# Mutations of a minibinder against an anti-sigma factor antagonist

The target was an anti-sigma factor antagonist from Actinokineospora.

Target sequence: MTEPDEPTTAVTEPAMVVPGLEVTARQASVDTVILLVTGEIDMLTAPSLDRSLAETADGGHRRVVVDLSGVTFLSSAGITILVQHTANAAARGVRLPIVASATAVLRPLELTGLNTELDLHGTVDEAVHDA

Starting binder: SKKEEREEKFEKVKKLQRELIKAQAKNKSDEEKKKVINKNIDAKIDFLKDDKDKKIRKLIKKLKKLKDSGDDETVQFVFMVADLPIYIYEEENQ

Modelled complex:
């Protein structure tokens, strides 16, 4: 089994693929979807991330996990999208935990001081199960 | 000293980058966004002004041309080059 479409789990369609960035969605439970983000988040790709987050928000989930563990570059444009969607989710009573463990993601957030604007977790398990 | 001056300029760049991101993410008024963008441009130019690299000098000319516009092209360009001073400063201090 080499595909993201595993036969024994609930799998949604891949959400977005553009040059440099891939966002794939999987439903972890009736209330929780996980967006796996892989690649670079820069000025060219940030609009695709924005669209994926907006489309997922329309799905009615109470928890949307944004997994950045596969992200190799995070620009200020990308941070803006994450901050905006975190605030939008909170306004709708939706949790938007963000999984960030790599230096490529954590360092830009620390330098700008915007890590405090986000619901950050070190692992998907923490993000899914945080009360 | 020159090192202290460099650090002060960098701290200003970081502060203004944070303010720009917040203004964009939080739907601030167009006038407030324009003010933050102009301050951001000024701080970036001040940090970069002594760089001899031809690409950096071209960048500065474009930033000066776009200042006070506040239009979408200016916002897009400022975000496209937004992180450059951070990368330059970190490389200097490795």
């Amino acid at each position: 089994m080499t595909e993201p479409d595993e036969p024994t789990t609930a799998v949604t369609e891949p959400a977005m693929v553009v040059p440099g960035l891939e966002v794939t969605a999987r439903q972890a439970s009736v209330d929780t979807v996980i967006l796996l983000v892989t690649g670079e988040i820069d000025m060219l790709t940030a609009p695709s991330l924005d669209r994926s987050l907006a489309e997922t928000a329309d799905g009615g989930h109470r928890r949307v996990v944004v997994d950045l563990s596969g992200v190799t570059f995070l620009s200020s444009a990308g941070i803006t999208i994450l901050v905006q969607h975190t605030a939008n989710a909170a306004a709708r009573g939706v949790r938007l935990p963000i999984v960030a463990s790599a230096t490529a993601v954590l360092r830009p957030l620390e330098l700008t001081g915007l890590n405090t604007e986000l619901d950050l977790h070190g692992t998907v398990d923490e993000a899914v199960h945080d009360a | 000293s020159k090192k202290e001056e460099r650090e002060e300029k960098f701290e200003k760049v970081k502060k203004l980058q944070r303010e720009l991101i917040k203004a964009q993410a939080k739907n601030k008024s167009d006038e407030e966004k324009k003010k933050v963008i102009n301050k951001n441009i000024d701080a970036k130019i001040d940090f970069l002004k002594d760089d001899k690299d031809k690409k950096i000098r071209k960048l500065i000319k474009k930033l000066k041309k776009l200042k006070d516009s506040g239009d979408d092209e200016t916002v897009q360009f400022v975000f496209m080059v937004a992180d450059l001073p951070i990368y330059i400063y970190e490389e200097e201090n490795q």

All structures and binding changes described here were computed, and none was observed experimentally.

## Round 1: E to D at position 90

The D90 mutant looked like a step backward in predicted binding. On binder helix 4, the shorter acid kept the salt bridge to target R107 and added packing with R107 and L111. Elsewhere, binder K26 lost its salt bridge to target E117, although the contacts did not establish a cause for the decline.

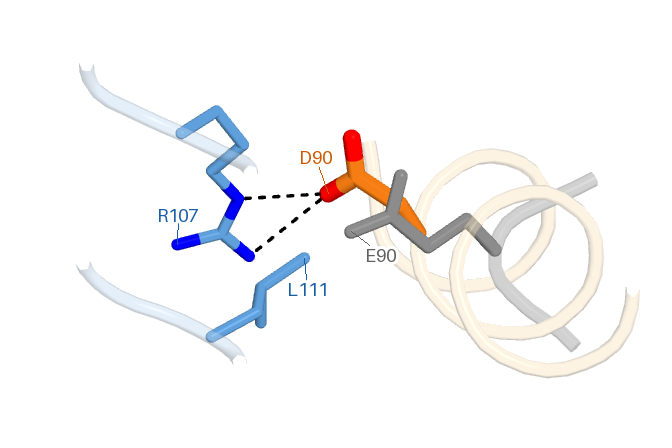
E to D at position 90 beside target R107 and L111, with the old side chain gray, the new one orange and target residues blue. Each close-up shows one of several predicted models, with close polar atoms joined by dashes; the text follows the consensus of the predictions, so the two can differ.

## Round 2: F to Y at position 79

The Y79 variant was predicted to bind worse than the baseline, still the starting design. On helix 4, F79 had rested against target M43, S76 and A77. Tyrosine exchanged the S76 contact for packing and a hydrogen bond with T80, suggesting that accommodating a hydroxyl cost more than the new bond returned.

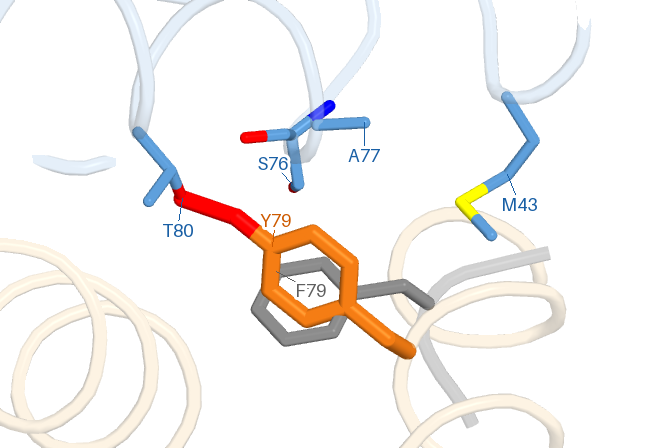
F to Y at position 79, with target M43, S76, A77 and T80.

## Round 3: F to Y at position 79 and D to N at position 83

Predicted binding with Y79 and N83 was severely impaired, and the binder could not be placed reliably. D83 had hydrogen-bonded to target S76, including its backbone. Since tyrosine alone had done less harm, the neutral amide was probably a poor substitute for that carboxylate.

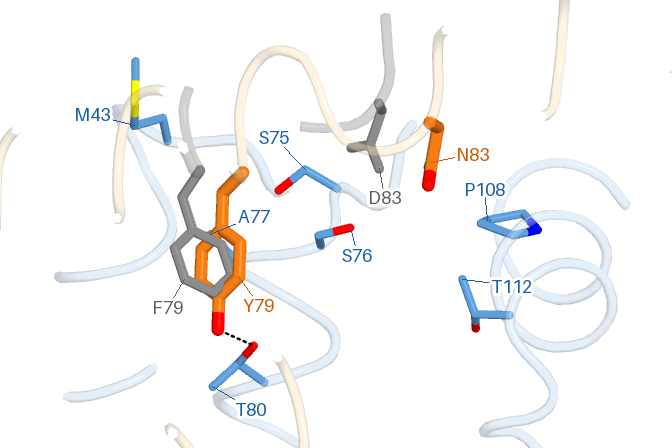
Both mutations, with target residues including M43, S75, S76 and T80.

## Round 4: Y to L at position 87 and E to K at position 90

The L87/K90 mutant looked like a large setback, with no dependable modelled complex. Leucine removed the ring that had met target F73, while lysine put a positive charge where an acid had paired with target R107. Either could have been responsible.

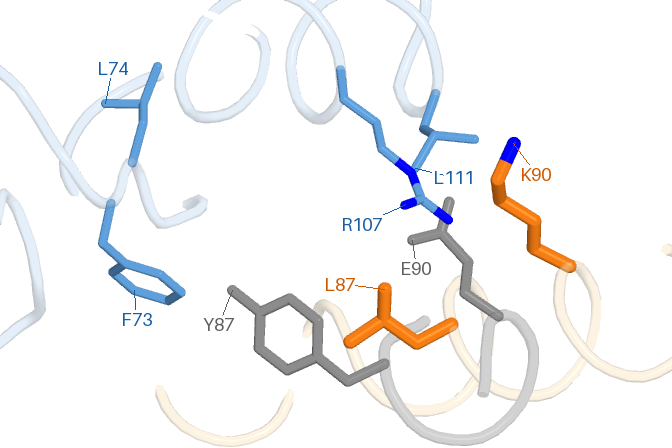
The mutations at positions 87 and 90, with target F73, L74, R107 and L111.

## Round 5: I to M at position 86

The M86 variant was predicted to bind better and became the baseline. From helix 4, isoleucine had only grazed target L111, whereas methionine packed against it. The longer, unbranched side chain probably reached this hydrophobic surface more easily.

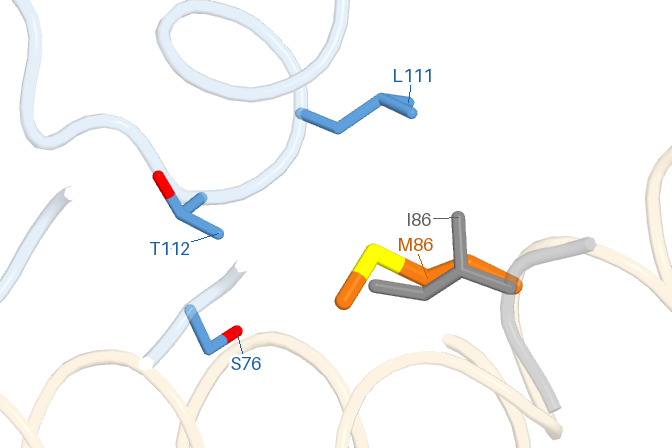
I to M at position 86, with target S76, L111 and T112.

## Round 6: K to M at position 14 and K to L at position 22

Computed binding with M14 and L22 was greatly improved, and both helix 1 mutations were carried forward. M14 retained lysine's contact with target L111 and added T112. L22 gave up a salt bridge to target E117 but lay against both L114 and E117. Binder Q24 also gained contact with target T80, and binder M86 with P108. Nonpolar side chains appeared to suit this leucine-rich surface, though the round did not separate their contributions.

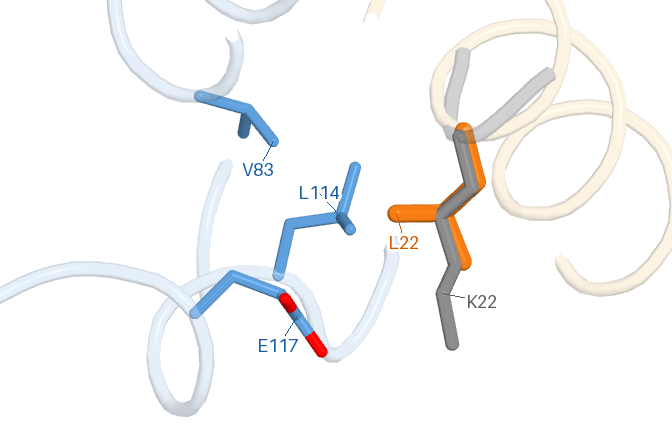
K to L at position 22, with target V83, L114 and E117.

## Round 7: N to T at position 40

The T40 mutant looked weaker than the baseline in the prediction. Neither residue at this helix 2 position made a lasting contact with the target, so the interface offered no explanation.

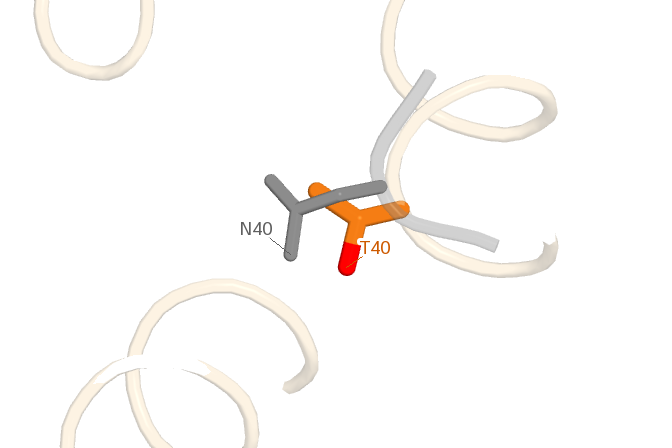
N to T at position 40, with no target residue near enough to be drawn.

## Round 8: I to F at position 21 and F to W at position 79

The F21/W79 variant was predicted to bind far worse, and its placement was uncertain. On helix 1, I21 had nestled among target S76, I79, T80 and L114, while binder F79 met M43 and S76. Enlarging two residues that converged on S76 may have crowded the interface.

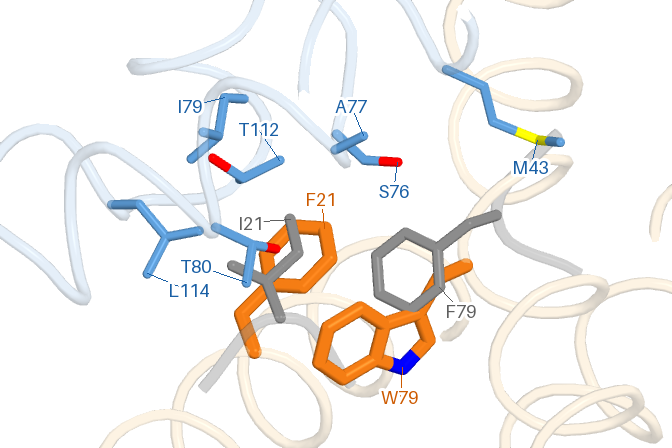
Both mutations, with target residues including M43, S76, I79, T80 and L114.

## Round 9: A to L at position 25

Modelled binding with L25 was sharply impaired. Leucine kept alanine's contacts with target V83 and Q84 and added T80, but its helix 1 neighbours suffered: I21 lost target I79, L22 lost E117 and Q24 lost T80. The larger side chain probably wedged the helix away from the target.

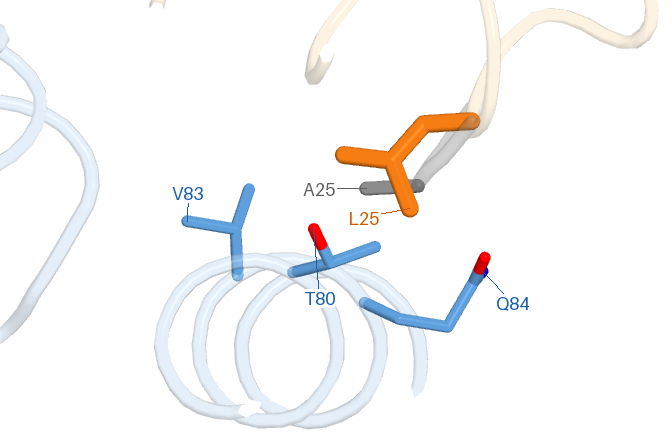
A to L at position 25, with target T80, V83 and Q84.

## Round 10: I to V at position 21 and F to Q at position 79

The V21/Q79 mutant looked like a major loss in predicted binding. Valine kept target I79, T80 and L114 but no longer reached S76. Glutamine lost the ring's packing with M43 and S76, only brushing A77 and T80, and the bridge from binder K26 to target E117 disappeared. Together, the mutations seemed to leave the surface around S76 underfilled.

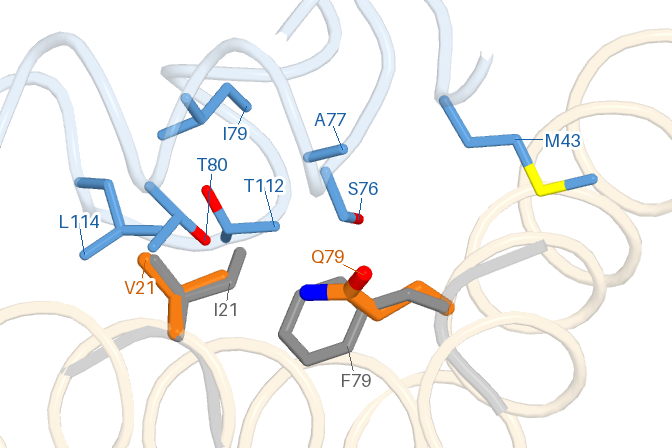
The mutations at positions 21 and 79, with target residues including M43, S76, A77 and T80.

## Round 11: L to K at position 22 and E to D at position 90

The K22/D90 variant was expected to bind worse. The restored lysine touched target L114 and regained its salt bridge to E117, while binder K26 lost its own. D90 stayed paired with target R107, and the binder's A25 backbone gained a hydrogen bond to target Q84. These polar contacts apparently did not compensate for the changes.

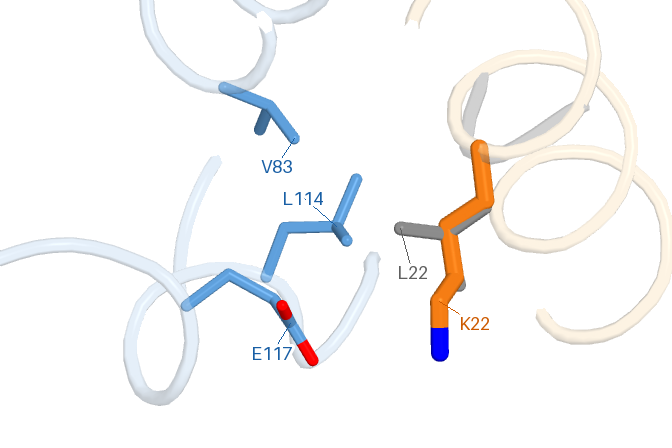
L to K at position 22, with target V83, L114 and E117.

## Round 12: F to L at position 10 and F to Q at position 79

Predicted binding with L10 and Q79 was heavily impaired. On helix 1, leucine lost the contact that F10 had made with target L111. Q79 merely skimmed target M43, S76, A77 and T80, and binder K26 again parted from E117. Losing aromatic packing at two sites was a plausible cause.

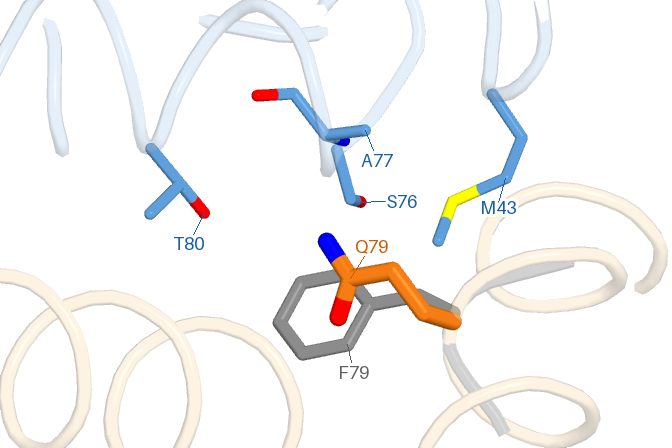
F to Q at position 79, with target M43, S76, A77 and T80.

## Round 13: K to E at position 26 and F to L at position 79

The E26/L79 mutant looked far poorer in the model. Glutamate, which shares the charge of target E117, lost the salt bridge and found no other stable partner. L79 made only glancing contact with target S76 and T80. Hydrophobicity alone thus seemed insufficient to replace the ring, although the charge reversal may also have contributed.

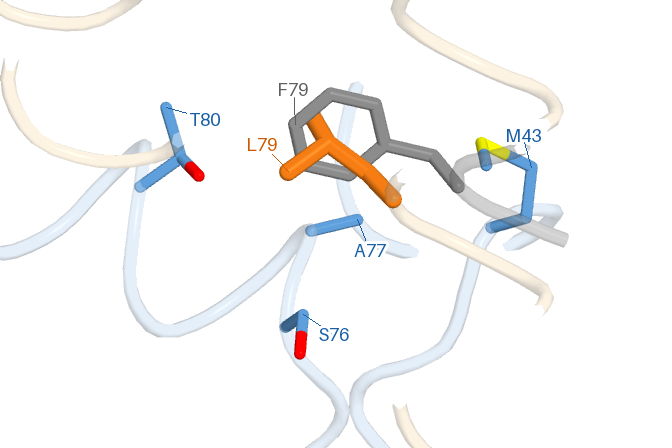
F to L at position 79, with target M43, S76, A77 and T80.

## Round 14: Q to S at position 17 and Q to L at position 76

The S17/L76 variant was predicted to bind worse. On helix 1, serine lost glutamine's hydrogen bond to target S76 and made no replacement contact, perhaps because it was too short. On helix 4, binder L76 met target M43 more loosely than Q76 had. Binder M14 also lost target T112.

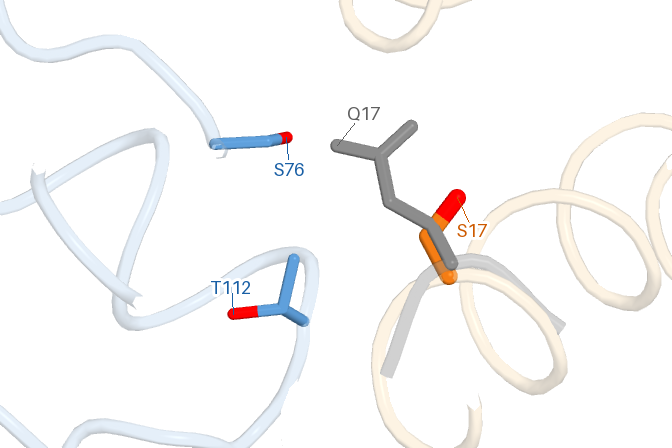
Q to S at position 17, with target S76 and T112.

## Round 15: K to M at position 26 and E to Q at position 90

Computed binding with M26 and Q90 was impaired. The mutations removed the salt bridges to target E117 and R107, respectively, leaving M26 in faint contact with V83 and Q90 with R107 and L111. Binder F79 also lost target M43. The decline could not be assigned to either lost charge alone.

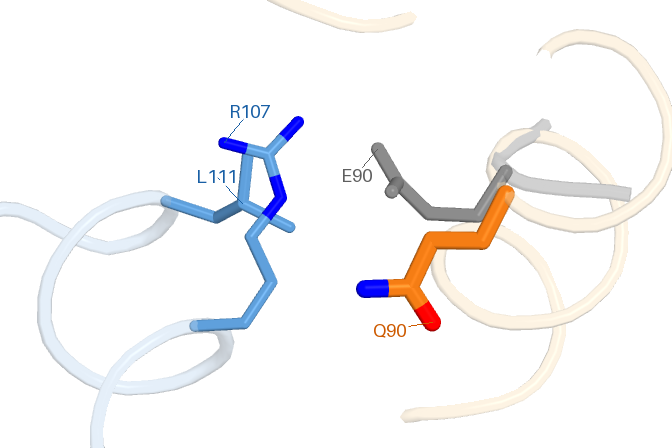
E to Q at position 90, with target R107 and L111.

## Round 16: A to G at position 82 and E to D at position 90

The G82/D90 mutant looked like a step down in predicted binding. Glycine lost alanine's marginal contact with target S76 and may have loosened helix 4. D90 kept the R107 bridge and packed against that arginine, while binder K26 lost its bridge to target E117.

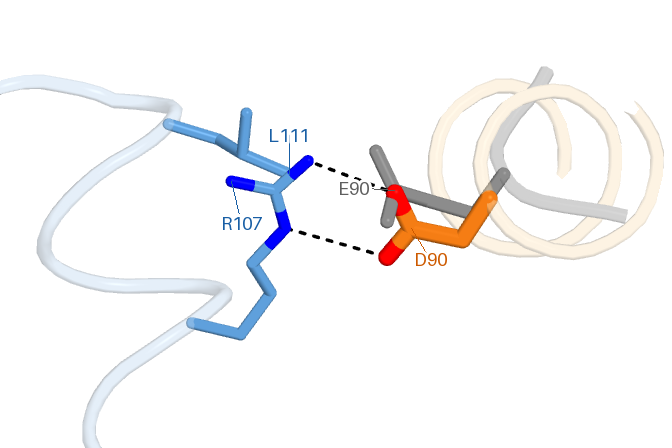
E to D at position 90, with target R107 and L111.

## Round 17: E to D at position 90

The D90 variant was predicted to bind about as well as the baseline, which retained E90. The R107 bridge persisted, and contact with target T112 passed from binder M14 to R18. Because aspartate alone was tolerated on this baseline, the losses in rounds 11 and 16 more likely involved K22 and G82.

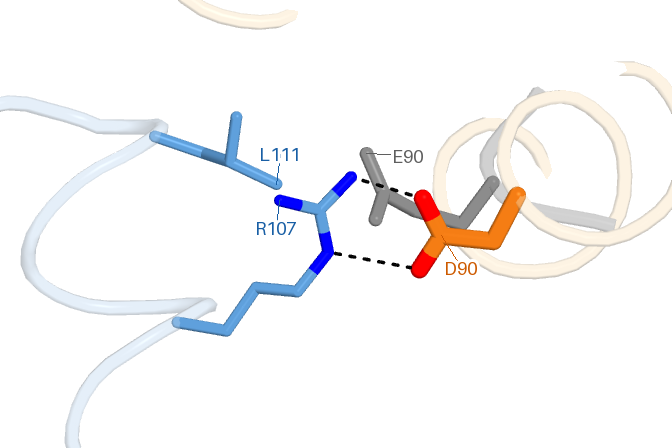
E to D at position 90, shown beside target R107 and L111.

## Round 18: Q to L at position 17 and K to L at position 26

Predicted binding with L17 and L26 was improved, and both were kept. L17 traded the hydrogen bond to target S76 for packing against T112. L26 gave up the E117 bridge and lightly touched target V83 and A87, while binder A25 gained T80. Added nonpolar contact apparently outweighed the lost polar interactions, though neither mutation was tested alone.

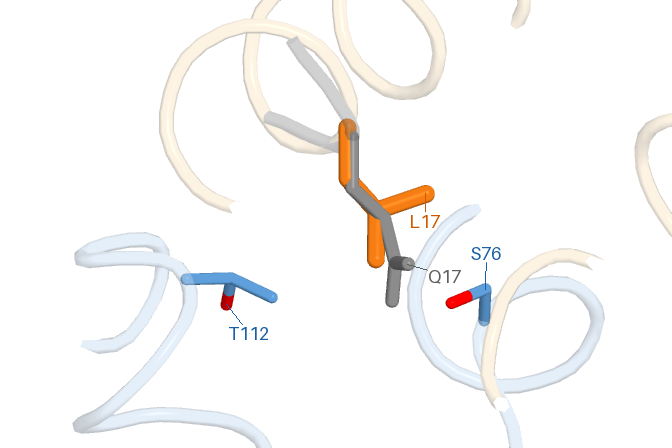
Q to L at position 17, with target S76 and T112.

## The final design and the target's preferences

The best design carried M14, L17, L22, L26 and M86. It was predicted to bind far better than the starting binder, with a confidently modelled interface.

Final binder: SKKEEREEKFEKVMKLLRELILAQALNKSDEEKKKVINKNIDAKIDFLKDDKDKKIRKLIKKLKKLKDSGDDETVQFVFMVADLPMYIYEEENQ

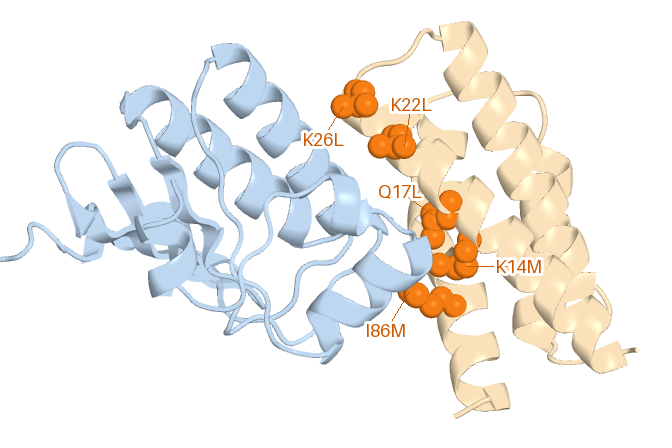
The final complex, with the target pale blue, the binder pale orange and side chains that differ from the start as orange spheres.

The predictions favored nonpolar coverage of target P108, L111, T112 and L114, supplied by binder F10, M14, L17, L22 and M86. Fit appeared to matter as much as hydrophobicity, with isoleucine favored at binder position 21, a small alanine at 25, and phenylalanine at 79 against target M43 and S76. Binder Y87 provided a further ring against target F73.

The favored polar contacts were binder D83 hydrogen-bonded to target S76 and an acid at position 90 opposite target R107. Binder R18 finally paired with target E117 and hydrogen-bonded to the G113 backbone, so lysines at 22 and 26 appeared dispensable. The predictions argued against bulk at position 25 and against every tested replacement of F79. On the weaker evidence of paired mutations, they also disfavored resizing I21, placing glycine at 82, or removing the negative charge at 83 or 90.